The surface this nanobody covers on thiamine monophosphate synthase from Peptoclostridium litorale has a floor of mostly nonpolar strand residues, rimmed by loops and helices that carry polar and charged side chains.

Target sequence: MIGDTGMIIVVSSSSICKVDISKCLLESAKGGADYIMIREKRLSKEALLELSLEVSKAIGEHGTKLIVNSDVYAAKQVGAHAVHLSFGDFMSLDRDRMMNIKKFMKIGVSIHSAEEASRAEHFGADYILAGHIFHTNCKAGIEPRGIEFIKDIKDIVNIPLFAIGGINSSNITSAIDAGADGAAVMSIVMESNSPRGEVEKLKTACRASGKIDTANV

Starting nanobody: EVQLVESGGGLVQPGGSLRLSCAASGFDTSNYNMAWFRQAPGKEREFVAESSIYGRLFYGASVVGRFTMSRDDSKNTVYLQMNSLRAEDTAVYYCAADDIERFDSAYAYWGQGTLVTVSS

Modelled complex:
């Protein structure tokens, strides 16, 4: 029996990726990633746009949609599904600019509290990334928020929530069961010799949960 | 409480060498991608070099082959060795830290910068 699946966002990092970043992202799309987020802070605006165009073309054949981190201009030029902004950057937009962006694409927002989530929803965010959910080896000194953070947020917002921070195939089901509509992952895919395989594991774990239909993020 | 403090800038002749240091406090550099940027007068900030938490190195096209970045996480410090300096390398050089787990749109921490002037 086919159950509902959670959505997977694969976040790029050429800085930690073991292989060519474009190939890694294409393999992630082949593995069933619903979204690819280009997050390449060190690239010039021109190089970011070039990478985004290359990736967008490659992943489109697999039904994977593109998100561009931070750069609204690049997101618009490539025809991205969404642009992803920090909470601070999002709330600094005036309403006219926010509405103009939404004519072309969805806006996702990183949040770090239920208050930020509520404010982002009211201002017009289309989805949120909520982190840092689980413990990660890279951040041993930072306390994870746990699945209660997910429950607290979903009690007060209706827009899609993607869990982020320490997500892997062993713990993603607990995030989905707590109410997350999906998850965002970076290191586990970027560091893998088989990005396709890692994404397949995550998607399989989401289907095992069977609780959420997230087709409309 | 978090600080990145650059040092080692100064005046140097074309073709010369200079070594910048960036001392971090308030966080553990082993958990961050560490980077160098520079900004010349009247220009936008430019990527210079980055060292990932796994030791992979990246360089801007204008400096590849001439600059070498290294890190010593036991001292919470990163370095930029600049060789074969040119007039166009004149800029304020900034150290920055990328929080790889918080998907914020910008580097999490920045130093105040150190001025490098290359002139004859």

Residues are numbered sequentially along each chain, not by an antibody scheme. All structures and all shifts in binding are computed, and none has been checked by experiment. Each round alters the baseline, the best design so far, which at first is the starting nanobody.

## Round 1: D99N

D99N removes a negative charge from CDR3. The starting design has no reliable placement on the target, so the contacts of D99 are unknown. Predicted affinity is about the same, and the change is set aside. N99 only grazes target K41 and I142, apparently too little to matter.

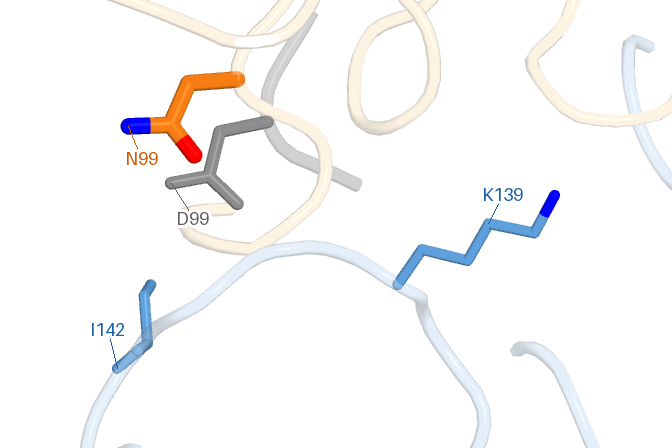
D99N beside target K41 and I142, with the old side chain gray, the new one orange and target residues blue. These views use one predicted model apiece and draw its polar contacts as dashes; the discussion ignores those that don't recur across predictions.

## Round 2: S52K

S52K puts a long, charged side chain in CDR2, where the serine has no established partner. The variant is expected to be a weaker binder and is dropped. Its placement is also uncertain, so no contact explains the loss.

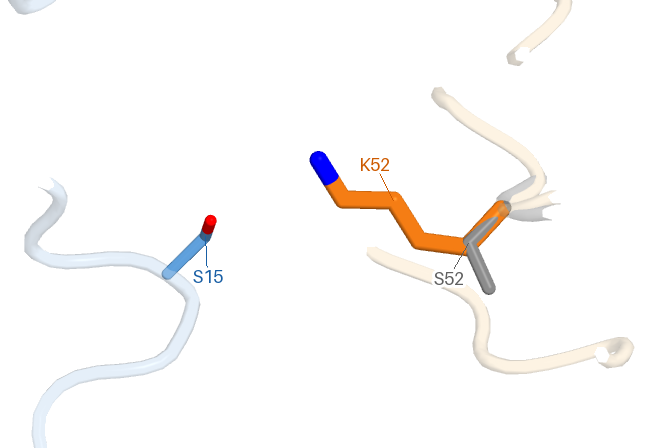
S52K near target S15, with the old binder laid onto the new pose.

## Round 3: R56L

R56L trades a CDR2 arginine, its contacts unknown, for leucine. Predicted affinity is lower, and arginine stays. No dependable pose emerges, though the position may prefer a side chain that donates hydrogen bonds.

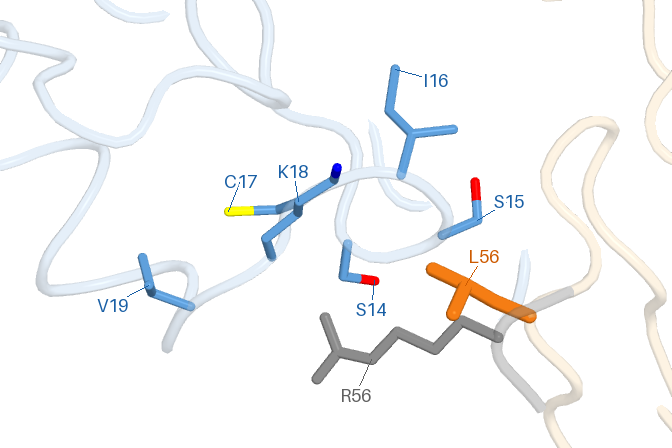
R56L beside the target stretch from S14 to V19.

## Round 4: S52Q and F103I

S52Q lengthens a CDR2 side chain, while F103I removes an aromatic ring from CDR3. Neither original residue has defined contacts yet. The pair is expected to bind more weakly and is discarded. With the complex still unresolved, the loss cannot be assigned to either change.

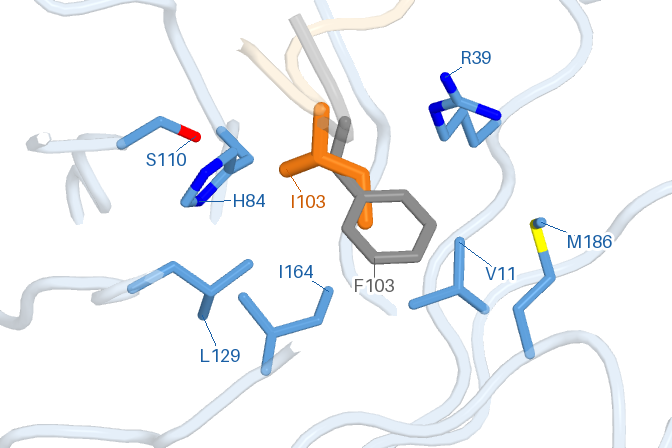
F103I among target V11, R39, H84, L129 and I164.

## Round 5: R56K and D99N

R56K keeps the positive charge in CDR2 and is combined with D99N in CDR3, again on the unplaced starting design. Predicted affinity is higher, and both changes enter the baseline.

K56 hydrogen-bonds to the backbone of target S14 and C17, as suits an amine facing a loop's carbonyls. N99 brushes target C138, A140 and I142. Since D99N alone made little difference, K56 probably contributes, either by itself or together with N99.

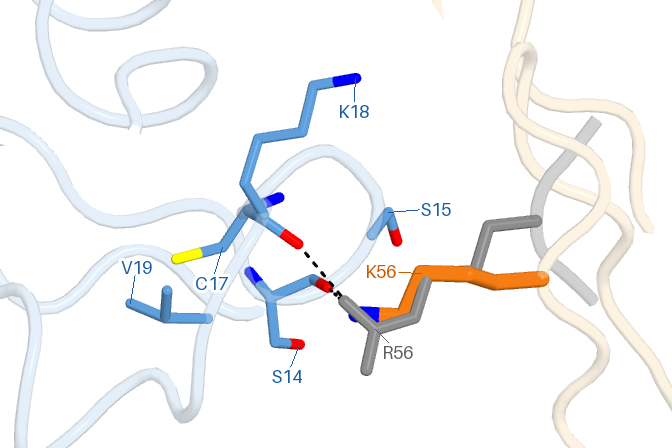
R56K at the target loop bearing S14, S15 and C17.

## Round 6: Y109A

Y109A removes a CDR3 ring that lightly touches target A140. Predicted affinity hardly moves, and the baseline stands.

A109 has no lasting contact. Elsewhere, binder R102 loses its backbone hydrogen bond to target R39, while binder D98 and D104 engage that arginine and binder S105 bonds to target N69. The tyrosine seems peripheral, and the other shifts may cancel.

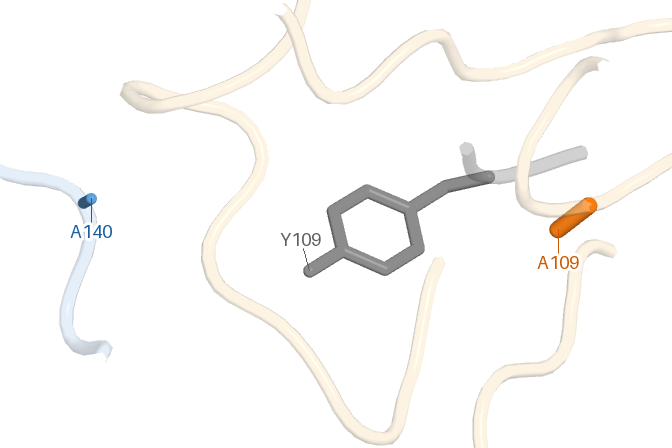
Y109A near target A140.

## Round 7: N31Y and F58Q

N31Y enlarges a CDR1 residue that skims target K139, and F58Q replaces a CDR2 ring lying against target S15 and R42. The variant is expected to bind about as well and is not kept.

Y31 rests on target A140. Q58 still lies against target R42 and hydrogen-bonds to it and to target S14, while binder N33 takes over from E50 in bonding to target S15. Polar contacts may compensate for the lost ring, but the two changes cannot be separated.

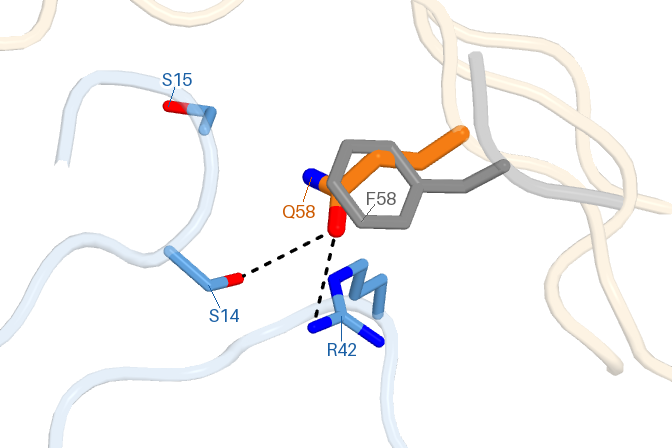
F58Q with target S14, S15 and R42.

## Round 8: D28T

D28T neutralizes a CDR1 aspartate that has no persistent target contact. Predicted affinity is essentially unchanged, so D28 remains. Threonine finds no steady partner either, which suggests the position lies outside the working interface.

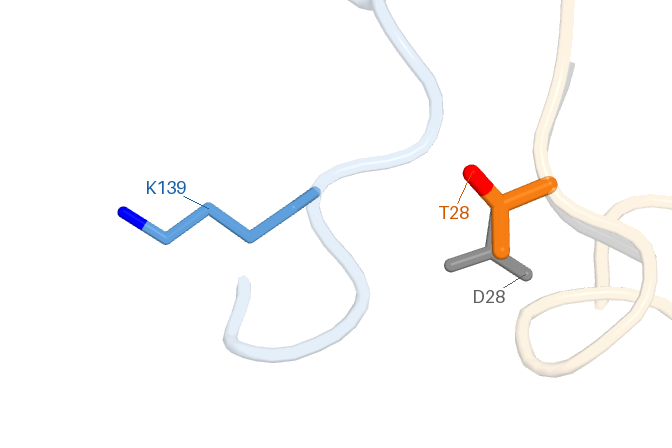
D28T and target K139.

## Round 9: Y32R and D104R

Y32R replaces a CDR1 tyrosine that just reaches target A140. D104R reverses the charge of a CDR3 residue that sits against target S110 and hydrogen-bonds to target H112. Predicted affinity is far lower, and both are dropped.

The nanobody no longer has a reliable placement. Added positive charge may be unwelcome at a site already holding target R39 and K41, though either change could be responsible.

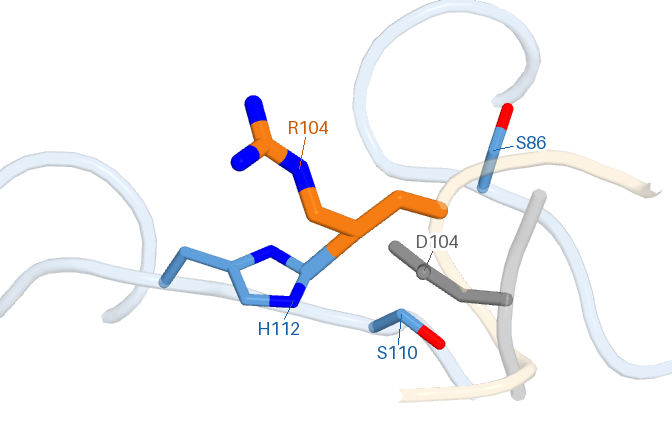
D104R near target S86, S110 and H112.

## Round 10: E101Y

E101Y substitutes an aromatic ring for a CDR3 glutamate lying against target T136 and C138. This design is expected to be a stronger binder and becomes the baseline.

Y101 packs against target A140 and makes a backbone hydrogen bond with target H132. Binder N99 gains a bond to the backbone of target A140, and binder N33 replaces E50 at target S15. A ring likely covers this edge of the site better than a carboxylate, which is costly to strip of water.

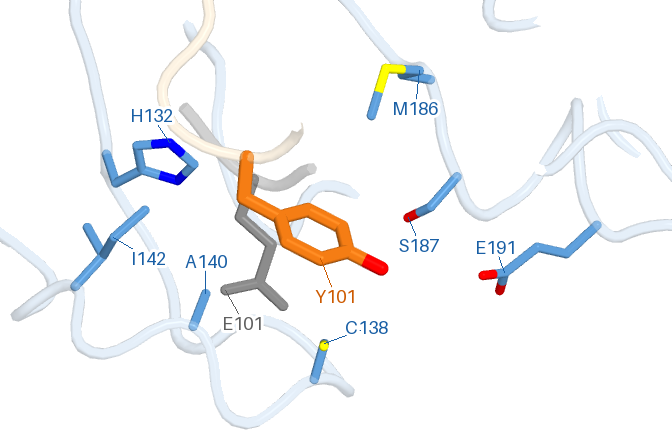
E101Y among target H132, C138, A140, S187 and E191.

## Round 11: S105F

S105F adds bulk at a CDR3 serine that has a backbone hydrogen bond with target K41. Predicted affinity falls, so serine stays.

F105 loses that bond and only brushes target R39. Binder N31 lets go of the backbone of target K139, and the bond to target S15 reverts from binder N33 to E50. The ring seems to shift the nanobody without finding a pocket.

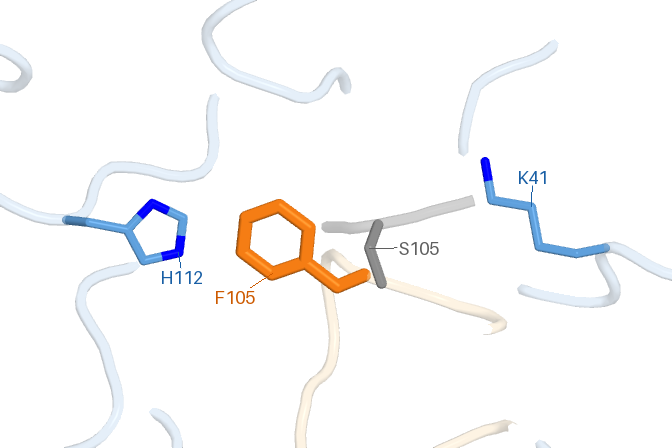
S105F near target K41 and H112.

## Round 12: N33E and I100V

N33E charges a CDR1 residue hydrogen-bonded to target S15, and I100V shortens a CDR3 side chain packed against target I16. The result is expected to be a weaker binder, and neither is retained.

E33 keeps the bond, but V100 leaves I16 and only grazes target S13, S15 and M186. Binder N99 and Y101 both lose their hold on target A140. Looser CDR3 packing is a plausible cause, although the new charge may share the blame.

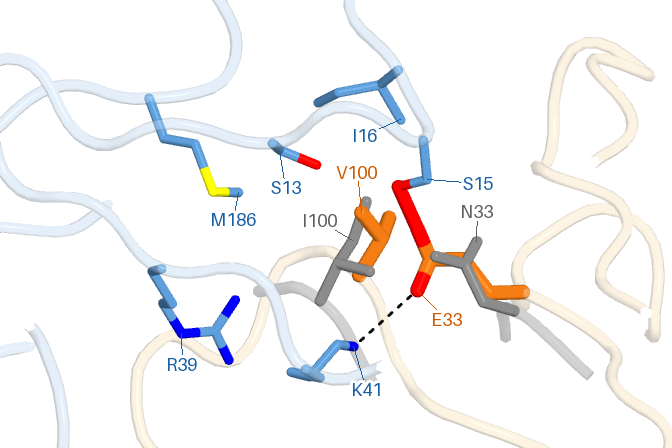
I100V and N33E with target S13, S15, I16 and M186.

## Round 13: F58Y

F58Y adds a hydroxyl to the CDR2 ring that contacts target S14, S15 and R42. Predicted affinity drops sharply, and phenylalanine is kept.

No trustworthy pose remains to show why. Since glutamine was tolerated alongside N31Y, the trouble may be lack of room at the ring's tip rather than polarity.

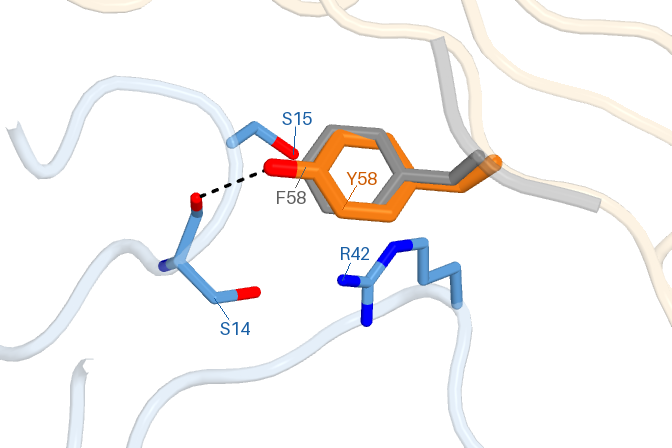
F58Y beside target S14, S15 and R42.

## Round 14: Y54H and K56R

Y54H alters a CDR2 ring that lies against target I16 and E191 and hydrogen-bonds to the latter. K56R restores arginine where lysine bonds to the backbone of target S14 and C17. Predicted affinity holds level, and the baseline is unchanged.

Both replacements reproduce these contacts. In this setting, a polar ring at 54 and a positively charged donor at 56 appear to suffice.

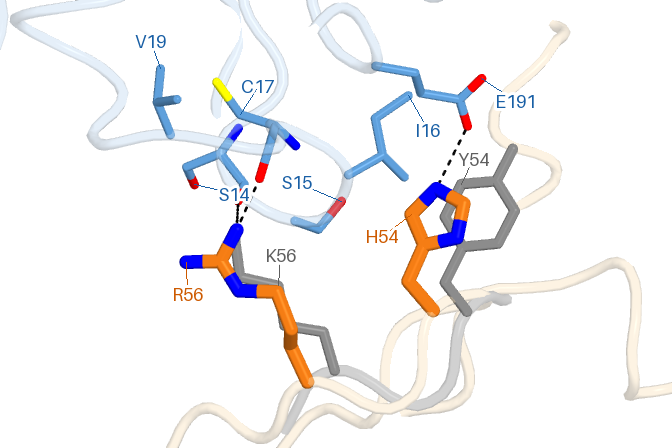
K56R and Y54H with target S14, I16, C17 and E191.

## Round 15: I100P

I100P places proline in CDR3 where isoleucine meets target I16. The variant is expected to be a much stronger binder and is adopted as the baseline.

P100 preserves the I16 contact. Binder Y101 now packs against target S187 and hydrogen-bonds to target E191, and binder Y54 reaches target K18, although binder N31 loses its bond to the backbone of target K139. Proline restricts the backbone and probably holds CDR3 in a shape that presents the neighboring tyrosine well.

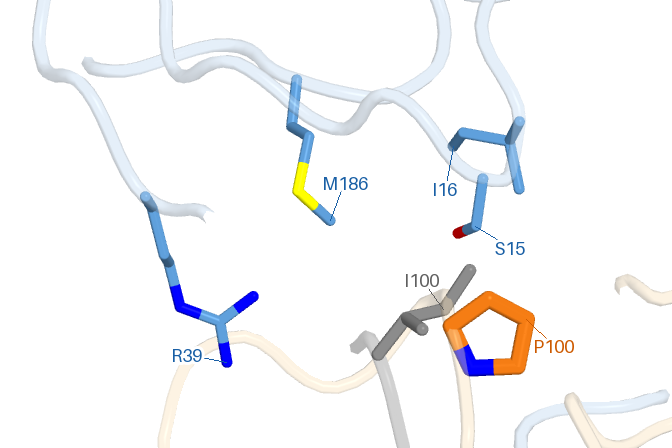
I100P among target S15, I16, R39 and M186.

## Round 16: Y54W

Y54W enlarges the CDR2 ring that touches target I16, K18 and E191 and hydrogen-bonds to E191. Predicted affinity is lower, and tyrosine stays.

W54 still lies against I16 and E191 but loses the K18 contact and the hydrogen bond, while binder N99 releases the backbone of target A140. Tyrosine and histidine both bond to the glutamate, so a well-placed donor seems to count for more than ring area.

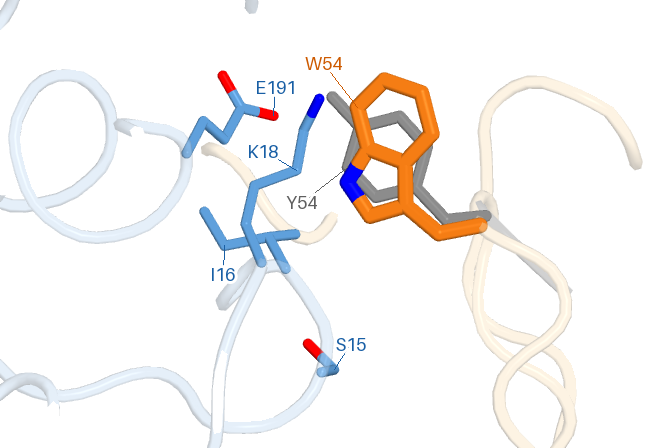
Y54W with target S15, I16, K18 and E191.

## Round 17: F103V

F103V shrinks a CDR3 residue nested among target V11, M37, R39, H84, L129 and I164, with a backbone hydrogen bond to R39. A weaker binder is expected, and the change is discarded.

V103 keeps the backbone bond but packs against only target I164 and M186. Binder Y54 also loses target K18, and binder N99 its bond to target A140. Valine is probably too small to fill this largely nonpolar pocket.

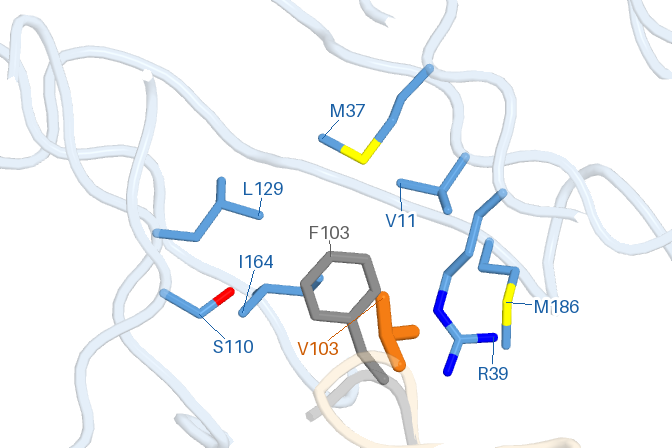
F103V among target V11, M37, R39, L129, I164 and M186.

## The resulting design

The best design is the baseline from round 15, carrying R56K, D99N, I100P and E101Y. Its predicted affinity is far higher than that of the start, and its interface is modelled with confidence.

Final nanobody: EVQLVESGGGLVQPGGSLRLSCAASGFDTSNYNMAWFRQAPGKEREFVAESSIYGKLFYGASVVGRFTMSRDDSKNTVYLQMNSLRAEDTAVYYCAADNPYRFDSAYAYWGQGTLVTVSS

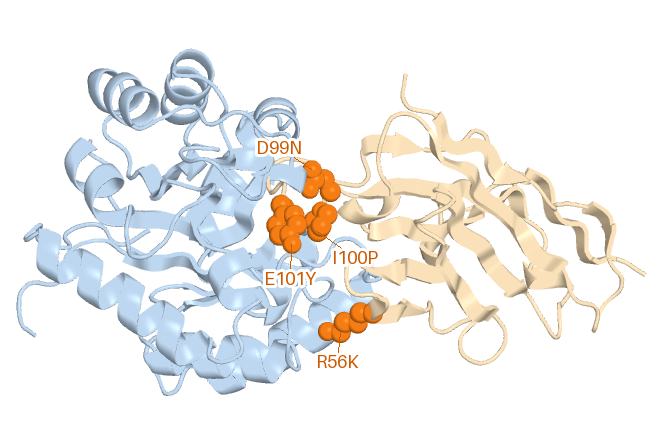
The final complex, with the target pale blue, the binder pale orange and side chains that differ from the start as orange spheres.

## What the target asks of a binder

The predictions favor a CDR3 that fills the target's nonpolar floor with an aromatic ring at 103, holds proline at 100 against target I16, and offers tyrosine at 101 to target S187 and E191. Around these, the binder's backbone bonds to target R39, and binder D98 and E50 form salt bridges with target K41 and R42, respectively.

In CDR2, they favor a hydrogen-bonding ring at 54 for target E191, a positive donor at 56 for the backbone of target S14 and C17, and phenylalanine at 58 against target R42. Binder positions 28 and 109 appear to matter little.

The models disfavor a smaller side chain at 103, phenylalanine at 105, tryptophan at 54, leucine at 56, long side chains at 52, and especially tyrosine at 58 or paired arginines at 32 and 104.